# Substitutions in a minibinder against a Flavobacteriales NTPase

The target was an NTPase from Flavobacteriales.

Target sequence: MIYILKGDIRTGKTTALLNWIEKRNDVDGLLCPDNENGKRYFLKVKSSEEFEFETEQEPEKTITIGRFHFLKSAFDEANDYLISKGKAQKSKYLIIDELGKLELQHTGLDDAAKVLIPDCIFNDKNHLIVVIRTSLIEKVVEHYQIKSYTLITKEDLAKECFA

Starting binder sequence: MTDKELRREAKGILYDAAHSIFDEEVHEAMLKRLREIYGETDDPDLKKYVEEIIQETKEEYKKQQ

Structure prediction before any mutation:
């Protein structure tokens, strides 16, 4: 099944996800938190391994959004990790944090989403949790042709159905 | 909140503005919080940084109009 977690600005969704993951061993995927200096990085859910994402490296090695620079190689690593873990089907839940403007433009995590979303729409055993900002949900659903999904909030993660 | 935490929050607001589509109500909330951050610090370098973040946040909203 596809679960769409509403990822609106400053809703505490990252904290809710981390608390939910801490209590279980059947979740993998990627989160994209920031560190104490406000730099974004990728966090592998199962291993807790981190890798650099936001950077000040040369523009040729980055995708730029406003004043923000992100390593192209980090997107490659993120997509490879998500595809590998999603295809292995060893976790009940796989988190993709997040799909938005970049993916609507066929970049960012688009490669992983194209592969994994069709595999999970009607899968009763292996589910995706996809974080999407509320204003972009309709566009992202259309972009990936998500015919069946469940909208959830951070409060739903605390409910027994996700326990 | 420390000046480091305030800087992190201001940067986070701009990151969110750059990565989402948002309406006027959300935009005004972003600006309100940024102005609060401006008032919570005595560091002139952080005040200048927050002013830049405010202008860039307004530019992100304008692009969506």
């Amino acid at each position: 099944m596809i679960y769409i977690l509403k990822g609106d600005i400053r809703t505490g969704k990252t904290t809710a996800l981390l608390n939910w993951i801490e209590k279980r061993n059947d979740v993998d995927g990627l989160l994209c938190p920031d560190n104490e200096n406000g730099k974004r990085y990728f966090l592998k859910v199962k291993s807790s391994e981190e890798f650099e994402f936001e950077t000040e490296q040369e523009p040729e090695k980055t995708i730029t959004i406003g004043r923000f620079h992100f390593l192209k190689s980090a997107f490659d690593e993120a997509n490879d990790y998500l595809i590998s873990k999603g295809k292995a089907q060893k976790s009940k839940y796989l988190i993709i944090d997040e799909l938005g403007k970049l993916e609507l433009q066929h970049t960012g995590l688009d490669d992983a989403a194209k592969v994994l979303i069709p595999d999970c729409i009607f899968n009763d055993k292996n589910h995706l949790i996809v974080v999407i900002r509320t204003s972009l949900i309709e566009k992202v659903v259309e972009h990936y042709q998500i015919k069946s999904y469940t909208l959830i909030t951070k409060e739903d993660l605390a409910k027994e159905c996700f326990a | 909140m420390t000046d480091k935490e305030l800087r992190r929050e201001a940067k986070g607001i701009l990151y969110d503005a750059a990565h989402s589509i948002f309406d006027e109500e959300v935009h005004e909330a972003m600006l309100k919080r940024l102005r609060e951050i401006y008032g919570e610090t005595d560091d002139p370098d952080l005040k200048k940084y927050v002013e830049e973040i405010i202008q860039e946040t307004k530019e992100e909203y304008k692009k969506q109009q």

All structures and binding outcomes here were computed, and none was tested by experiment.

## Step 1: Tyr15

With lysine in place of the binder's Tyr15, predicted affinity fell sharply. The tyrosine, on helix 1, had rested against the target's Arg40, Phe68 and Phe70, whereas the variant could not be placed reliably. A positive charge probably suited neither the two rings nor the arginine. The starting design remained the incumbent.

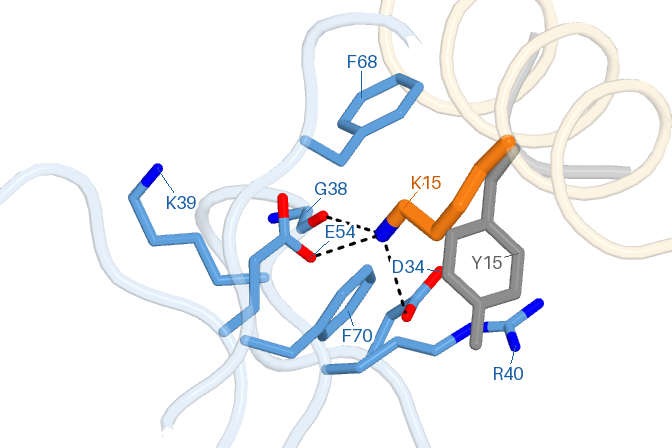
Lysine in place of Tyr15, with the old side chain gray, the new one orange, and target residues including Arg40, Phe68 and Phe70 blue. In every panel, a dashed line is a polar contact in that particular model; the text goes by what most predictions agree on, which may be fewer bonds.

## Step 2: Arg8 and Leu14

The variant with aspartate in place of Arg8 and phenylalanine in place of Leu14 had a far looser predicted grip and was dropped. On helix 1, Arg8 had formed a salt bridge with target Asp34 and hydrogen bonds to the backbone of Asp34 and Asn35, while Leu14 had lain against target Arg67 and Phe68. No dependable binding mode emerged for the variant. Repulsion from Asp34 and crowding by the new ring were both plausible, but could not be separated.

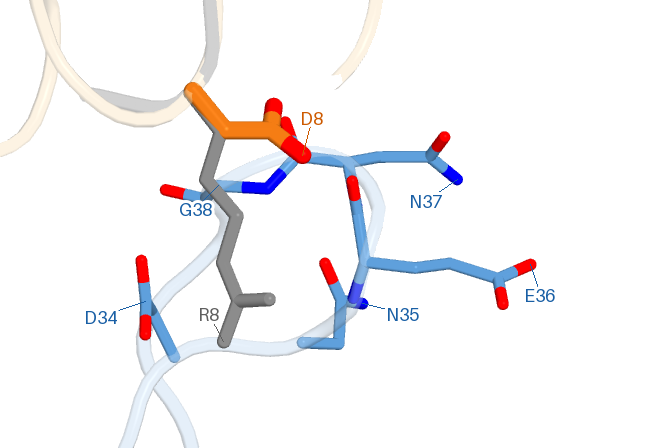
Aspartate in place of Arg8, overlaid on the earlier design's pose, near target Asp34, Asn35 and Glu36.

## Step 3: Ser20

Compared with the incumbent, the binder carrying glutamine in place of Ser20 showed essentially no change in predicted affinity. This loop position still touched target Arg133 but lost its backbone hydrogen bond to target Lys101, and binder Asp16 lost its packing against Arg133. Those losses apparently cost little. The serine was kept.

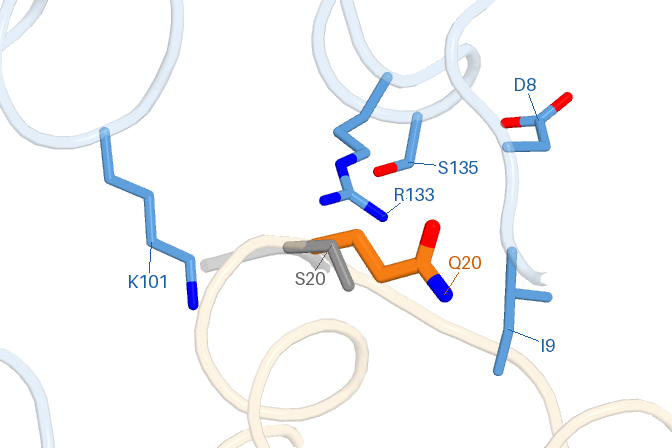
Glutamine in place of Ser20, near target Lys101, Arg133 and Ser135.

## Step 4: Lys58

With glutamine in place of Lys58, computed affinity held steady. Neither side chain at this helix 3 position made lasting contact with the target. Binder Ile53 newly met target Arg67, without evident benefit, and the incumbent stood.

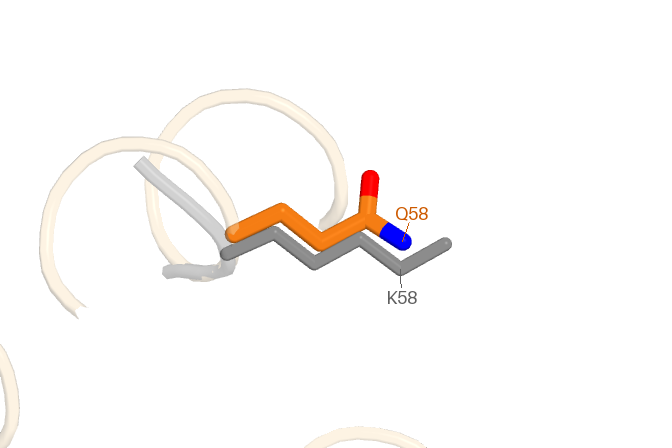
Glutamine in place of Lys58, with no target residue close enough to draw.

## Step 5: Ile21 and Glu52

With histidine in place of Ile21 and glutamine in place of Glu52, the modelled grip was looser than before. In the loop, histidine preserved the backbone hydrogen bond to target Ser135 but lost isoleucine's nonpolar contact with target Leu136. On helix 3, the salt bridge to target Arg67 gave way to a glancing touch from the neutral amide. Either loss could have been responsible, and neither substitution was kept.

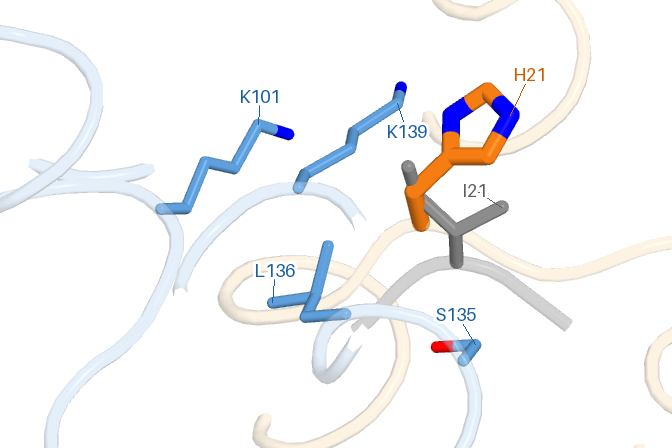
Histidine in place of Ile21, near target Ser135, Leu136 and Lys139.

## Step 6: Asp16

Relative to the incumbent, the binder with glycine in place of Asp16 showed a loss of predicted affinity. The helix 1 aspartate had sat against target Ile9 and Arg133, pairing with the arginine's charge, while glycine only grazed Arg133. At target Arg10, packing from binder Glu9 disappeared and packing from binder Arg33 appeared. The missing salt bridge was the likely cost, perhaps alongside a less stable helix. The aspartate stayed.

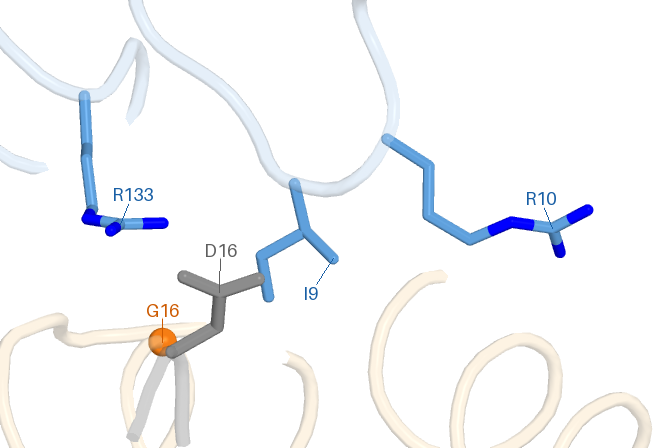
Glycine in place of Asp16, near target Ile9, Arg10 and Arg133.

## Step 7: His19

With methionine in place of His19, predicted affinity rose sharply. At the end of helix 1, histidine had touched target Ile65 and Phe70; methionine touched Ile65 and Leu102. A flexible, nonpolar chain probably fitted this hydrophobic patch better than a polar ring did. This variant became the incumbent.

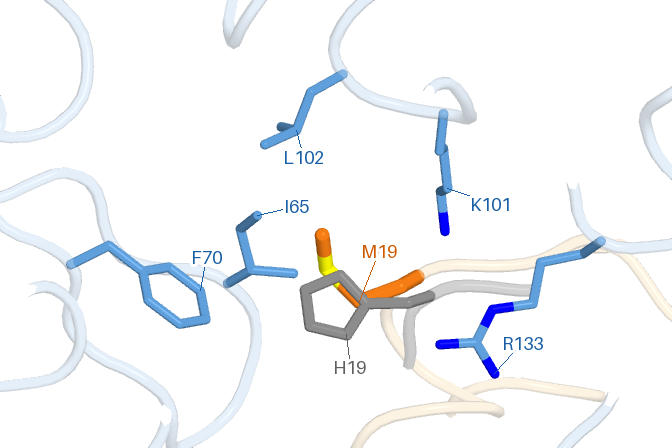
Methionine in place of His19, near target Ile65, Phe70 and Leu102.

## Step 8: Lys11

The variant with methionine in place of Lys11 had a looser predicted grip and was set aside. The helix 1 lysine had lain against target Gly38 and Phe68, hydrogen-bonded to the Gly38 backbone and formed a salt bridge with target Glu54. Methionine retained only the Phe68 contact, suggesting that the charged tip mattered here.

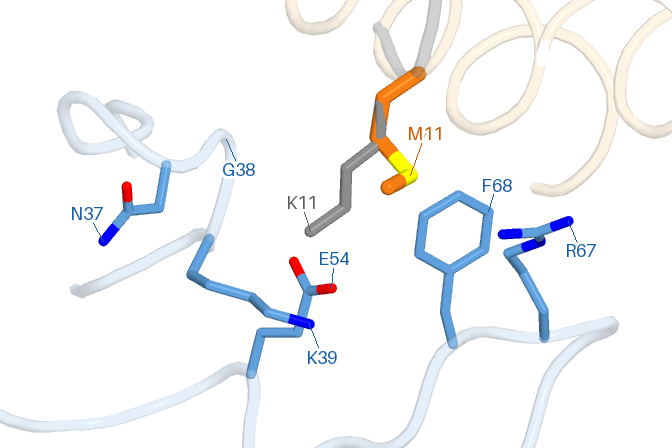
Methionine in place of Lys11, near target Gly38, Glu54 and Phe68.

## Step 9: Ala18 and Glu24

Compared with the incumbent, the binder carrying methionine in place of Ala18 and lysine in place of Glu24 showed a gain in predicted affinity. On helix 1, Met18 kept alanine's contact with target Phe68 and its backbone hydrogen bond to target Lys101, and also reached target Ile65. Position 24, on helix 2, had no consistent target contact either way. Binder Glu60 gained a salt bridge with Lys101. The added nonpolar packing was a plausible cause, though neither substitution was tested alone. Both were carried forward.

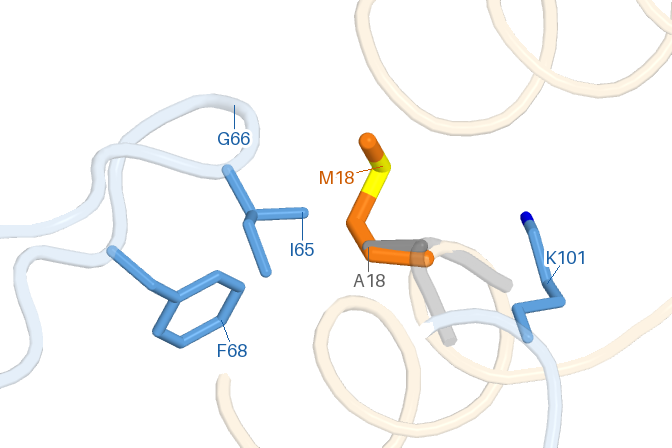
Methionine in place of Ala18, near target Ile65, Phe68 and Lys101.

## Step 10: Glu56

With tyrosine in place of Glu56, computed affinity dropped steeply. The helix 3 glutamate had formed a salt bridge with target Arg67, whereas tyrosine merely brushed Gly66 and Arg67. Binder Met18 gained contact with Gly66, but binder Lys4 lost a hydrogen bond to target Asn37, and binder Glu9 its packing against target Arg10. Losing the charge pair probably contributed, and the incumbent was retained.

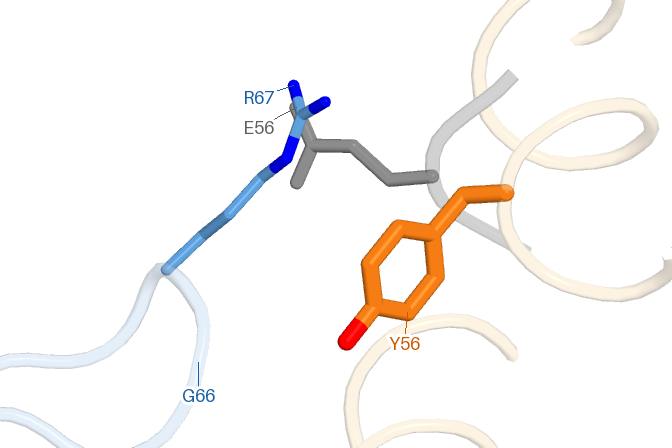
Tyrosine in place of Glu56, near target Gly66 and Arg67.

## Step 11: Glu56

With tryptophan in place of Glu56, the modelled grip was looser than the incumbent's. The indole did lie against target Arg67, but that arginine lost its salt bridges from both Glu56 and binder Glu52. Among other shifts, binder Met18 traded target Ile65 for Gly66, and binder Arg33 approached the like-charged target Arg10. Neither aromatic appeared to compensate for the missing negative charge, so the glutamate stayed.

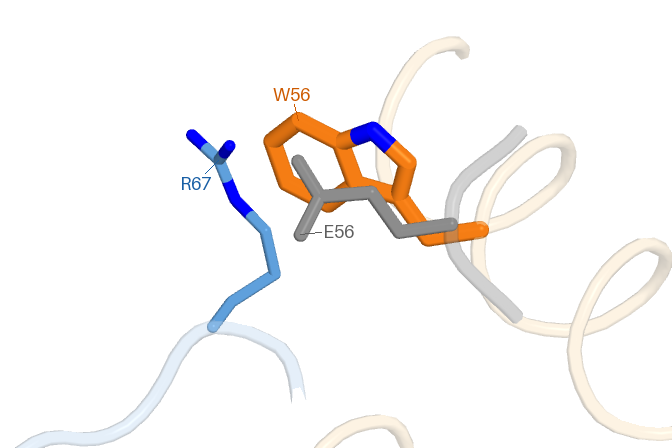
Tryptophan in place of Glu56, near target Arg67.

## Step 12: Lys62

Against the incumbent, the binder with arginine in place of Lys62 showed no appreciable change in predicted affinity. The substitution conserved the charge at a helix 3 position where neither residue steadily engaged the target. It was not adopted.

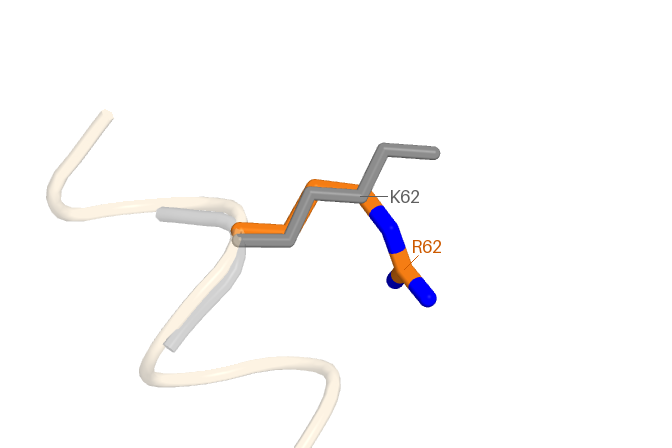
Arginine in place of Lys62, with no target residue near enough to show.

## Step 13: Asp16

With phenylalanine in place of Asp16, predicted affinity fell heavily. Aspartate had met target Ile9 and Arg133, but the variant had no trustworthy placement and was discarded. Like glycine, phenylalanine offered no charge to pair with Arg133, and its bulk may have explained the larger penalty.

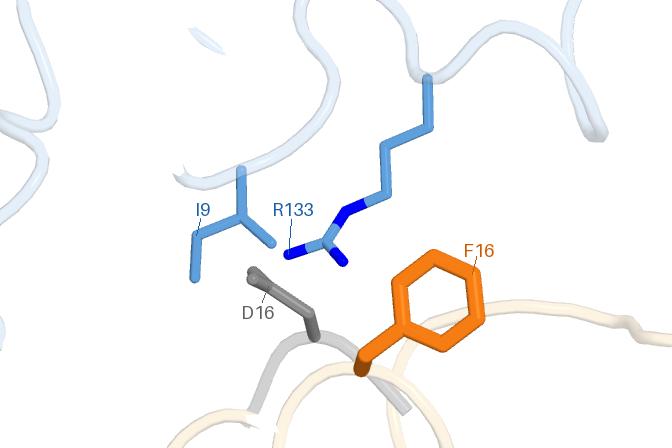
Phenylalanine in place of Asp16, near target Ile9 and Arg133.

## Step 14: Lys11 and Leu14

The variant with arginine in place of Lys11 and serine in place of Leu14 had a looser computed grip. Arginine kept all of lysine's interactions and also touched target Lys39. Serine still met target Phe68 but no longer Arg67. Binder Arg8 and Met18 gained packing against target Gly38 and Gly66, respectively, but Met18 left target Ile65, and hydrogen bonds from binder Lys4 and Arg8 to target Asn37 and Asp34 disappeared. The smaller, polar serine seemed the likelier cause, though it was not isolated. The incumbent stood.

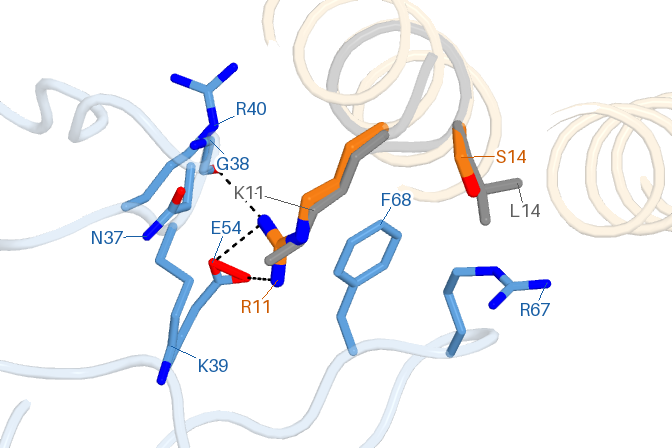
Arginine in place of Lys11 and serine in place of Leu14, near target Gly38, Glu54, Arg67 and Phe68.

## Step 15: Tyr15

Relative to the incumbent, the binder carrying phenylalanine in place of Tyr15 showed a loss of predicted affinity. Both rings rested against target Arg40, Phe68 and Phe70, so the local contacts did not explain why the hydroxyl mattered. Farther away, binder Ile13 met target Ile9, and binder Arg33 came against target Arg10, possibly adding repulsion. The tyrosine was kept.

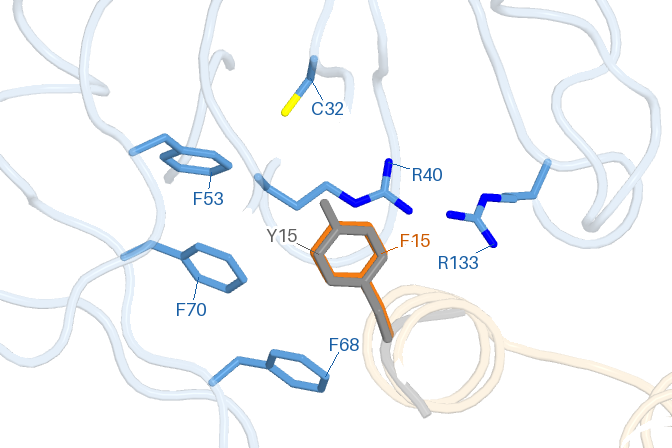
Phenylalanine in place of Tyr15, near target Arg40, Phe68 and Phe70.

## Step 16: Glu40 and Gln55

With methionine in place of Glu40 and glycine in place of Gln55, predicted affinity stayed about level. These binder positions, on helices 2 and 3, had no persistent target contact before or after. Binder Ser20 gained a hydrogen bond to target Ser135 to no clear effect, and neither substitution was carried forward.

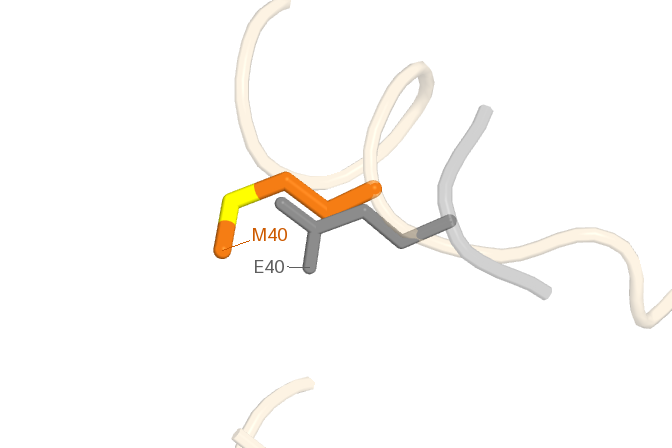
Methionine in place of Glu40, with no target residue within drawing range.

## The resulting design

The best design came from step 9 and carried methionine in place of Ala18, methionine in place of His19 and lysine in place of Glu24. It was predicted to bind far better than the start, with a confidently modelled interface.

Final binder sequence: MTDKELRREAKGILYDAMMSIFDKEVHEAMLKRLREIYGETDDPDLKKYVEEIIQETKEEYKKQQ

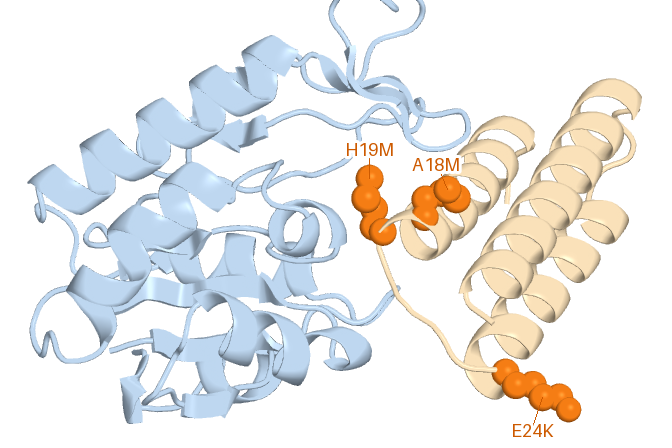
The whole final complex, with the target pale blue, the binder pale orange and the side chains that differ from the start as orange spheres.

## What the predictions favored

Helix 1 carried most of the interface. The predictions favored nonpolar side chains over the target's Ile65, Phe68 and Phe70: in the final model, binder Leu14 met Phe68, Met18 met Ile65 and Phe68, and Met19 met Ile65 and Phe70. Met19 was the only substitution to give a predicted gain on its own. At binder position 15, tyrosine was preferred to both phenylalanine and lysine.

Around that patch, the predictions favored complementary charges. Single substitutions supported binder Lys11 opposite target Glu54, binder Asp16 opposite target Arg133, and binder Glu56 opposite target Arg67. The case for binder Arg8 and Glu52, as for the nonpolar Leu14 and Ile21, rested on paired substitutions and was less certain. Binder Glu9 and Glu60 paired with target Arg10 and Lys101 but were never varied.

Substitutions at binder positions 20, 40, 55, 58 and 62 made little predicted difference. The ones to avoid were those that replaced Tyr15 or traded a salt bridge for an uncharged side chain, whether small, flexible or aromatic.